Designing a minibinder against a bacterial cobalamin-binding protein

Target, bacterial cobalamin-binding protein: MVDETLLEEFEQALLSLDRLAVKNLLTKFSSSESPIELIEKLVVPALNHIGFEWEAGRVALSQVYMSGRLCEEFVKTILPHADFKRKDQPNMAIAVLEDYHLLGKRVVYSVLRASGFELLDYGRVTVDEVVSRVKADQIDILLISVLMLPSALRIKDLKAKLNQQGIAVKLIVGGAPFRFDANLWKEVGADAMGKNASEAINIITHFMESQT

Starting binder: SSEEEDLADMPAAEVLEELLDEAWEKVKDSKDGEEIRRVLRDVDAKIAANPGIVRFLRRAPSAVRDVMTGNF

Here is the predicted structure of the unmutated complex.
Amino acid sequence: MVDETLLEEFEQALLSLDRLAVKNLLTKFSSSESPIELIEKLVVPALNHIGFEWEAGRVALSQVYMSGRLCEEFVKTILPHADFKRKDQPNMAIAVLEDYHLLGKRVVYSVLRASGFELLDYGRVTVDEVVSRVKADQIDILLISVLMLPSALRIKDLKAKLNQQGIAVKLIVGGAPFRFDANLWKEVGADAMGKNASEAINIITHFMESQT
Amino acid sequence: SSEEEDLADMPAAEVLEELLDEAWEKVKDSKDGEEIRRVLRDVDAKIAANPGIVRFLRRAPSAVRDVMTGNF
């Protein structure tokens, strides 16, 4: 059971990089919650609140970054060793397209992994790089995270090259440019826009159901 | 010049990523709280001392917050 006191305790452990405290708290919650529920009820809210604390000037940027990295590491630990976590999941990848957006991508990656998805992390890529990799890896769904408008507009070129090569891949996009212009994701040829990691999960699930 | 400002923004974001990744490599296996606090203080000081990074972080605080909090 996750309550306000336990959430605060978890946040403090993250902010101090107290690995033992984080491990103990995750073990305690895992006895009463599934891994996905634990992540949605504890990990995601904690990271979101730490981000607000940074914006308010109460925590340092390094604490936000390290909290995300620590969460990603422990998410790998609490997920069961399994051949497959979700039945018949699509081949997926996440990338930052010609931008400097690594922190946001890492958080989204961590949440998707925590939700039972397996995906490739392409890091920061060019248009040509990502076209080559999605073809080679036979990617069905590509998540693209960007911070700057020029990078968001490059998705139009990406979509055009994918079409030119006959590559069928669903593009889920996110980042500030798409939040400020509600029509932009359609303009660049994306298949959906996600405001956050939780919304990305819902979009992926919807695509999977529509394919059946 | 506008070209120099563009280059400063791009290198600044890349320098920021390198500083944070470097700090992570130093602390990821540490069990020493004093070492961790020292490493974090050092990287935060380097960030604060870099005018390009500071300008980068100031220009798009809501976008940076979205990135940092898992807002896609």

Nothing here is measured: the structures and outcomes all come from computer prediction.

Problem: Round 1 combines Trp24Asp in the binder's first helix, Met68Ala in its fourth and Gly70His in its tail. How does this compare with the starting design, the first parent?

Solution: It ranks far worse, and the parent stays. The model cannot place the variant confidently. Trp24 had packed against the target's Met66 and Arg69, and Met68 against its Leu61 and Val64, while Gly70 only grazed the target. Losing two large hydrophobic side chains is a plausible cause, but no mutation is isolated.

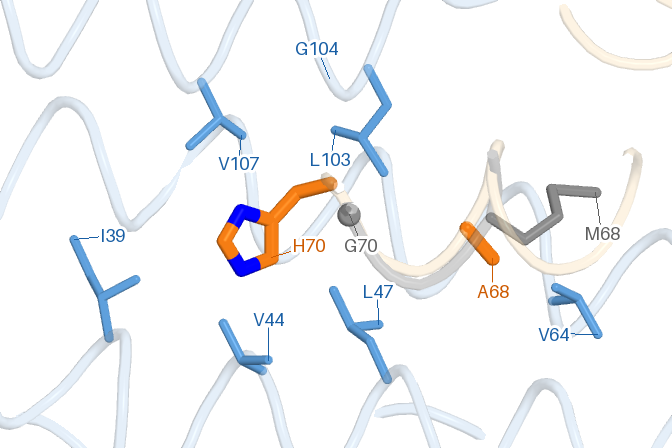
Gly70His and Met68Ala near target Leu47, Val64, Leu103 and Val107, with old side chains gray, new ones orange and target residues blue. These views use one predicted model apiece and draw its polar contacts as dashes; some don't hold up in repeat predictions, and the text doesn't count them.

Problem: What does Lys28Tyr, in the first helix, do in round 2?

Solution: The ranking holds level, so the parent stays. Both residues hydrogen-bond to target Arg19 through their backbone, which probably makes the side chain unimportant.

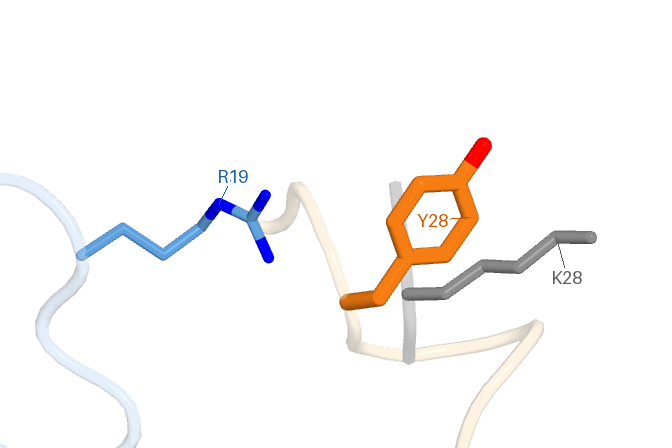
Lys28Tyr beside target Arg19.

Problem: Round 3 tries Val64Ala in the binder's fourth helix. Does the smaller side chain matter?

Solution: Predicted binding is essentially unchanged, and valine is retained. Alanine still rests against target Trp54, suggesting that one methyl group suffices here.

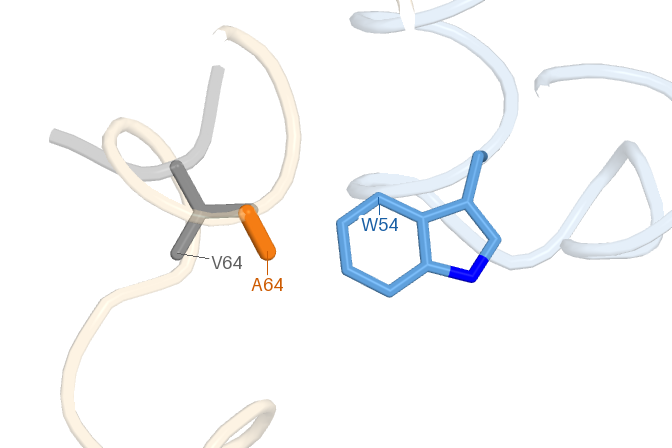
Val64Ala beside target Trp54.

Problem: How do Glu17Tyr in the first helix, Ser62Ile in the fourth and the C-terminal Phe72Tyr fare together in round 4?

Solution: They rank about the same as the parent and are set aside. Tyr17 gains packing on the target's Tyr65 and Tyr100, and Ile62 on its Phe180. Tyr72, however, loses much of phenylalanine's contact with the target's strands, including Leu143 and Ile172. Gains and losses may cancel, or each may matter little.

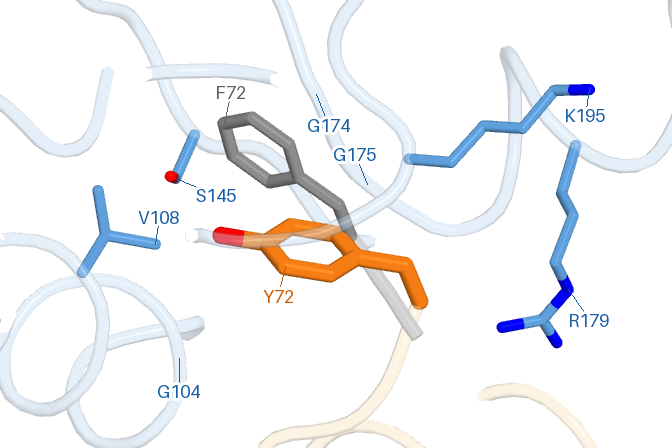
Phe72Tyr among target Val108, Ser145, Gly174, Gly175 and Lys195.

Problem: Round 5 lengthens an acidic side chain in the first helix with Asp21Glu. What follows?

Solution: The mutation is predicted to strengthen binding, and this design becomes the parent. Glutamate keeps aspartate's hydrogen bond to target Tyr65 and salt bridge with target Arg69, and also packs against both. Its extra methylene probably lets it lie along these residues while the charge still reaches its partner.

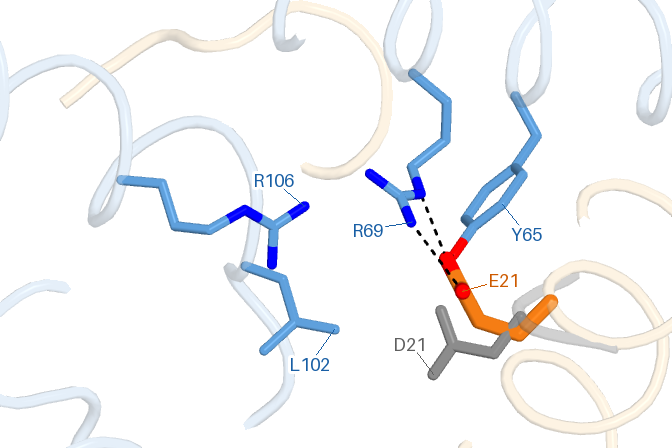
Asp21Glu with target Tyr65, Arg69, Leu102 and Arg106.

Problem: What happens when round 6 exchanges aromatics in the first helix with Trp24Tyr?

Solution: By the model, this variant is less likely to bind, so tryptophan stays. Trp24 covers the target's Met66, Arg69, Leu70 and Glu73. Tyrosine adds a hydrogen bond to Glu73 but loses Leu70, and the binder's Glu21 loses its packing. The new bond apparently cannot replace the broader ring.

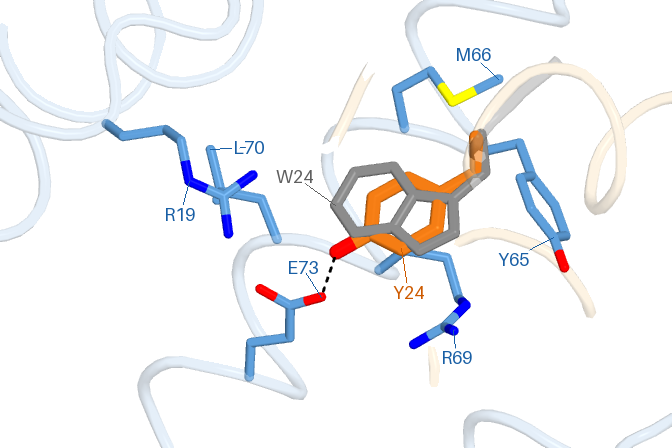
Trp24Tyr with target Met66, Arg69, Leu70 and Glu73.

Problem: Round 7 enlarges a first-helix side chain with Ala23Leu. What is the effect?

Solution: It ranks worse and is dropped. Alanine only brushed target Met66, whereas leucine packs on both Met66 and Ser62. Meanwhile the binder's Leu20 loses Ser62, and Glu21 loses its packing on Tyr65 and Arg69. The added bulk seems to win contacts at its neighbors' expense.

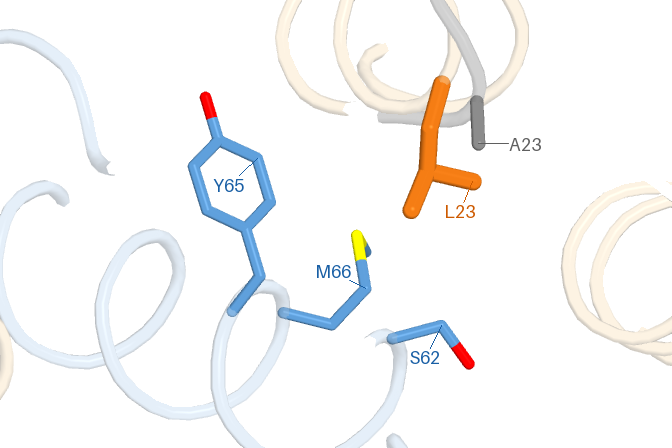
Ala23Leu near target Ser62, Tyr65 and Met66.

Problem: How does Asp66Glu, in the fourth helix, perform in round 8?

Solution: The model sees no real difference, and the parent stands. Glutamate keeps the salt bridge with target Arg179 but gives up aspartate's packing and hydrogen bond at target Ala176. Those Ala176 contacts appear dispensable.

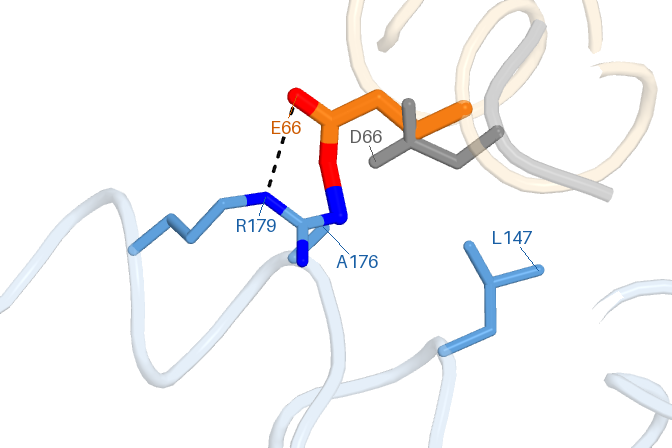
Asp66Glu with target Leu147, Ala176 and Arg179.

Problem: Round 9 swaps isomers in the first helix with Leu20Ile. Are they interchangeable?

Solution: Isoleucine is predicted to weaken binding greatly, so leucine stays. Leucine packs on the target's Ser62 and Tyr65. Isoleucine keeps Tyr65 but trades Ser62 for Leu61 and Leu103. Branching closer to the backbone may seat the helix differently, though the contacts hardly explain so large a drop.

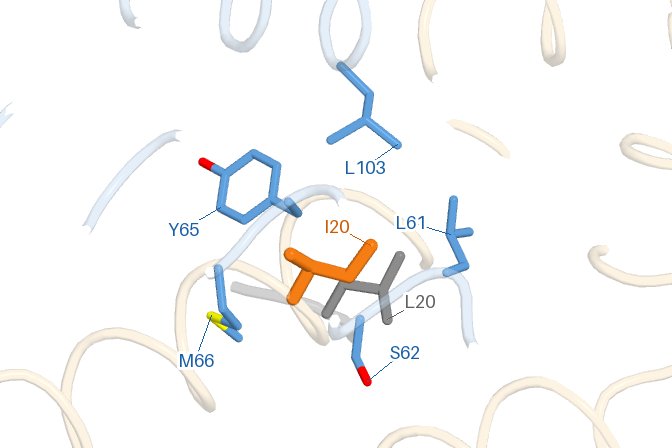
Leu20Ile among target Leu61, Ser62, Tyr65, Met66 and Leu103.

Problem: What comes of Phe72Leu at the binder's C-terminus in round 10?

Solution: The two designs rank alike, and phenylalanine remains. Leucine keeps the target's Val108, Leu143, Gly174 and Gly194, along with a backbone hydrogen bond to Gly175, but loses others such as Ile144 and Ile172. A smaller hydrophobic residue seems adequate in this pocket.

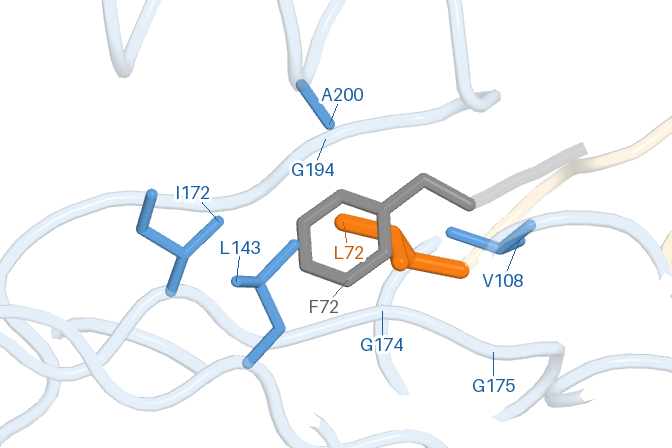
Phe72Leu among target Val108, Leu143, Ile172 and Gly174.

Problem: Round 11 puts a polar amide in the first helix with Trp24Gln. Where does it rank?

Solution: It ranks far worse than the parent, which is kept. Glutamine reaches the target's Met66 and Arg69 but neither Leu70 nor Glu73. Predicted binding thus declines from tryptophan to tyrosine to glutamine, suggesting that this patch rewards a broad aromatic surface.

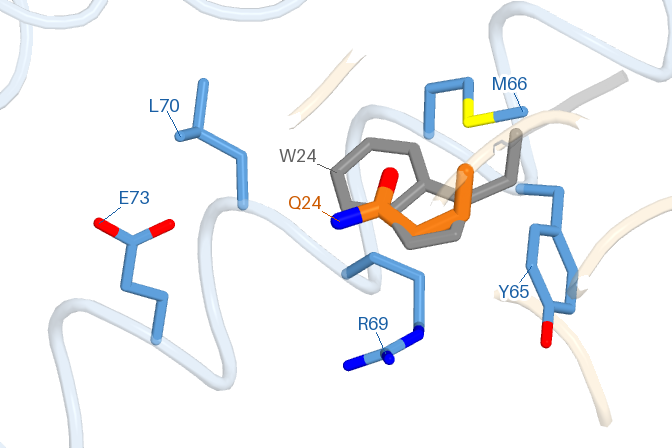
Trp24Gln with target Met66, Arg69, Leu70 and Glu73.

Problem: What is the joint effect in round 12 of Glu14Arg and Ala23Glu in the first helix and Val64Arg in the fourth?

Solution: The trio is predicted to weaken binding and is discarded. Glu14 had packed on target Tyr100 and formed a salt bridge with target Arg124, whereas Arg14 holds no steady contact. Glu23 still only skims target Met66, and Arg64 still packs on target Trp54. The charge reversal at 14 is a reasonable suspect, but it is not tested alone.

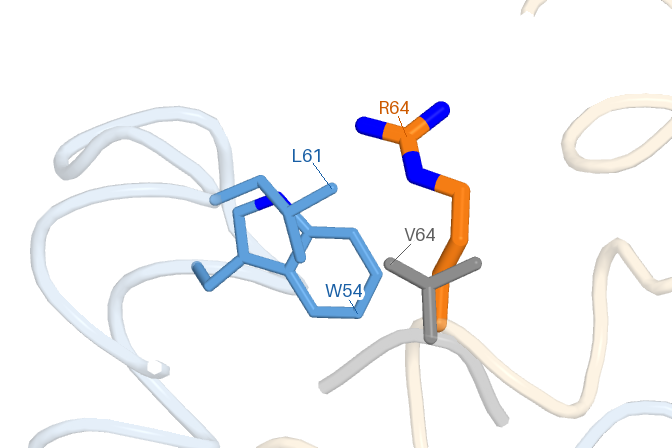
Val64Arg near target Trp54 and Leu61.

Problem: Round 13 makes Leu16Phe, Asp44Ile and Arg65Phe, in the first, second and fourth helices. How does the binder respond?

Solution: It is much less likely to bind, by the model, and the parent stays. No reliable arrangement of the complex emerges. In the parent, Leu16 packs on target Leu61, Asp44 hydrogen-bonds to target Ser62, and Arg65 forms a salt bridge with target Glu55. Isoleucine and phenylalanine cannot supply those polar bonds, and Phe16 may crowd its site, but the causes cannot be separated.

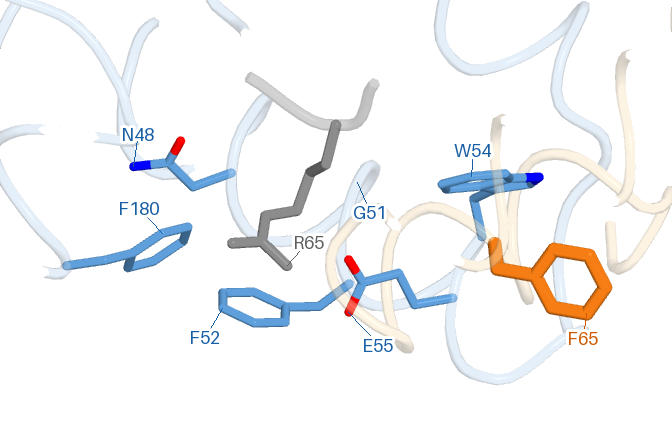
Arg65Phe, laid onto the parent's pose, near target Gly51, Phe52, Trp54 and Glu55.

Problem: In round 14, what do Asp29Tyr in a loop, Val43Ala in the second helix and Val64Glu in the fourth add up to?

Solution: Predicted binding stays about level, and none is adopted. Tyr29 gains packing on target Arg19, Ala43 loses a faint touch on target Ser62, and Glu64 leaves target Trp54. Together with round 3, this suggests that binder position 64 is permissive.

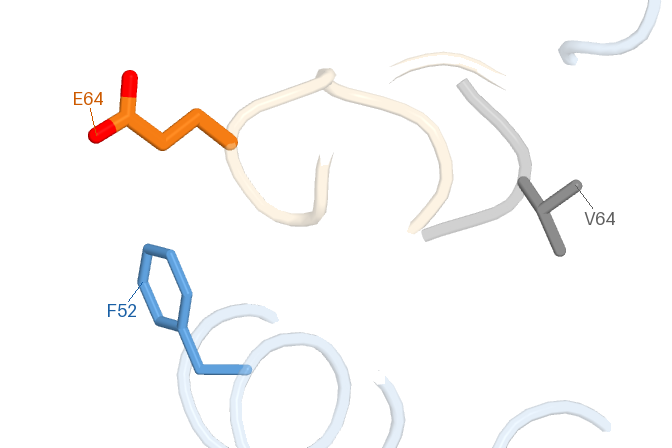
Val64Glu near target Phe52, with the old binder laid onto the new pose.

Problem: Round 15 tries Leu57Ile in the third helix. What does this isomer swap do?

Solution: The ranking barely moves, leaving the parent in place. Both side chains pack on the target's Trp54 and Leu61. Unlike position 20, this site keeps its partners with either shape, which may explain the tolerance.

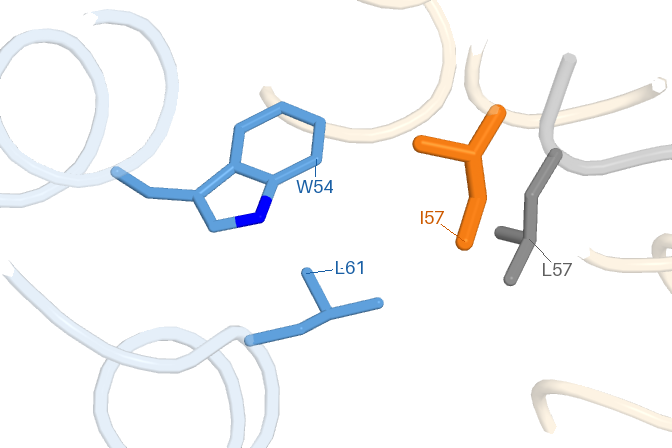
Leu57Ile with target Trp54 and Leu61.

Problem: Round 16 introduces a charge in the fourth helix with Val67Asp. What is the result?

Solution: It ranks better and becomes the parent. Valine packed on target Leu147. Aspartate gives that up, but hydrogen-bonds to the target's His101 and to the backbone of Leu102, Leu103 and Gly104. The binder's Met68 also gains packing on Leu102. Backbone NH groups are good partners for a carboxylate, so this target loop probably offers a polar site that valine could not satisfy.

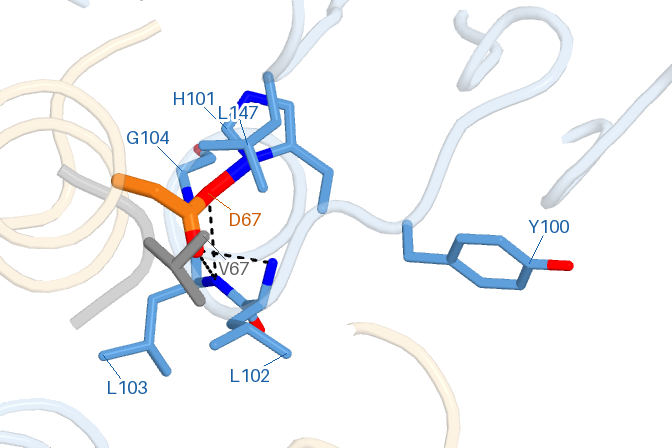
Val67Asp with target His101, Leu102, Leu103, Gly104 and Leu147.

Problem: How does round 17 turn out, with Pro11Lys in the first helix, Ala60Asn in a loop and Ser62Lys in the fourth helix?

Solution: The combination is predicted to strengthen binding and is carried forward. Direct contacts do not explain why. Position 11 still has no steady partner, Asn60 only grazes target Met148, and Lys62 loses serine's backbone hydrogen bond to target Glu55 and its packing on Phe180. Elsewhere, the binder's Asp9 and Met10 gain packing on the target's Met148 and Pro150, respectively. The start of the first helix may have resettled, but no single mutation can be credited.

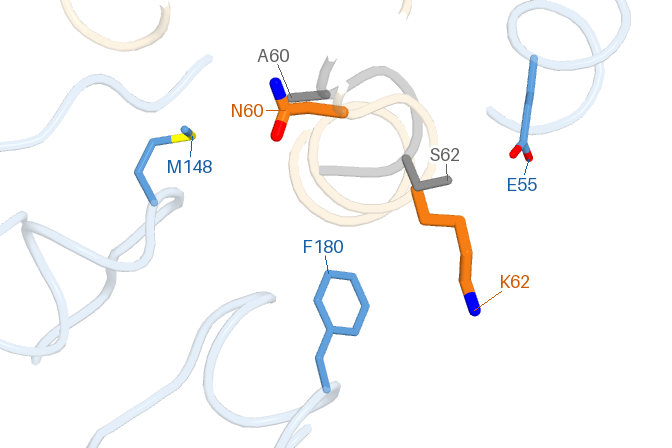
Ser62Lys and Ala60Asn near target Glu55, Met148 and Phe180.

The best design overall carries Pro11Lys, Asp21Glu, Ala60Asn, Ser62Lys and Val67Asp. It ranks far better than the start, and its interface is predicted with confidence.

Final binder: SSEEEDLADMKAAEVLEELLEEAWEKVKDSKDGEEIRRVLRDVDAKIAANPGIVRFLRRNPKAVRDDMTGNF

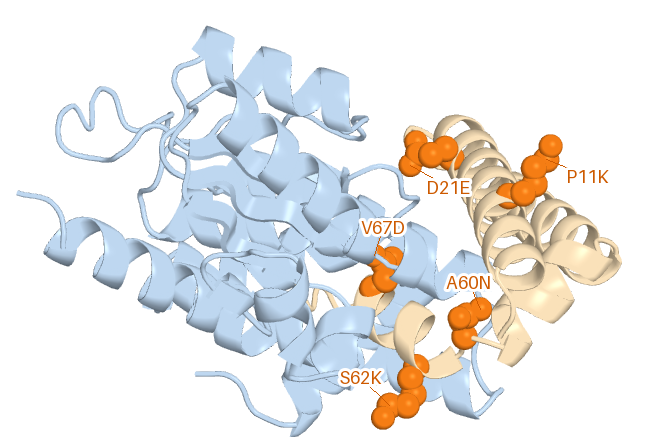
The final complex, with the target pale blue, the binder pale orange and the side chains that differ from the start as orange spheres.

The predictions favor a binder whose first helix fits closely against the target's helical surface from Ser62 to Glu73. That means leucine at binder position 20, glutamate at 21 to pair with target Tyr65 and Arg69, and tryptophan at 24 to span target Met66 to Glu73. They also favor aspartate at binder position 67, facing the target's His101 to Gly104.

Binder position 72 accepts phenylalanine or leucine, 57 leucine or isoleucine, and 66 either acid, while 28 and 64 appear forgiving. The binder's Glu14, Leu16, Asp44, Arg65 and Met68 are prudent to keep, although they are changed only within combinations that rank worse. The predictions argue against isoleucine at 20, a bulky leucine at 23 and smaller residues at 24, even when the substitution brings new contacts.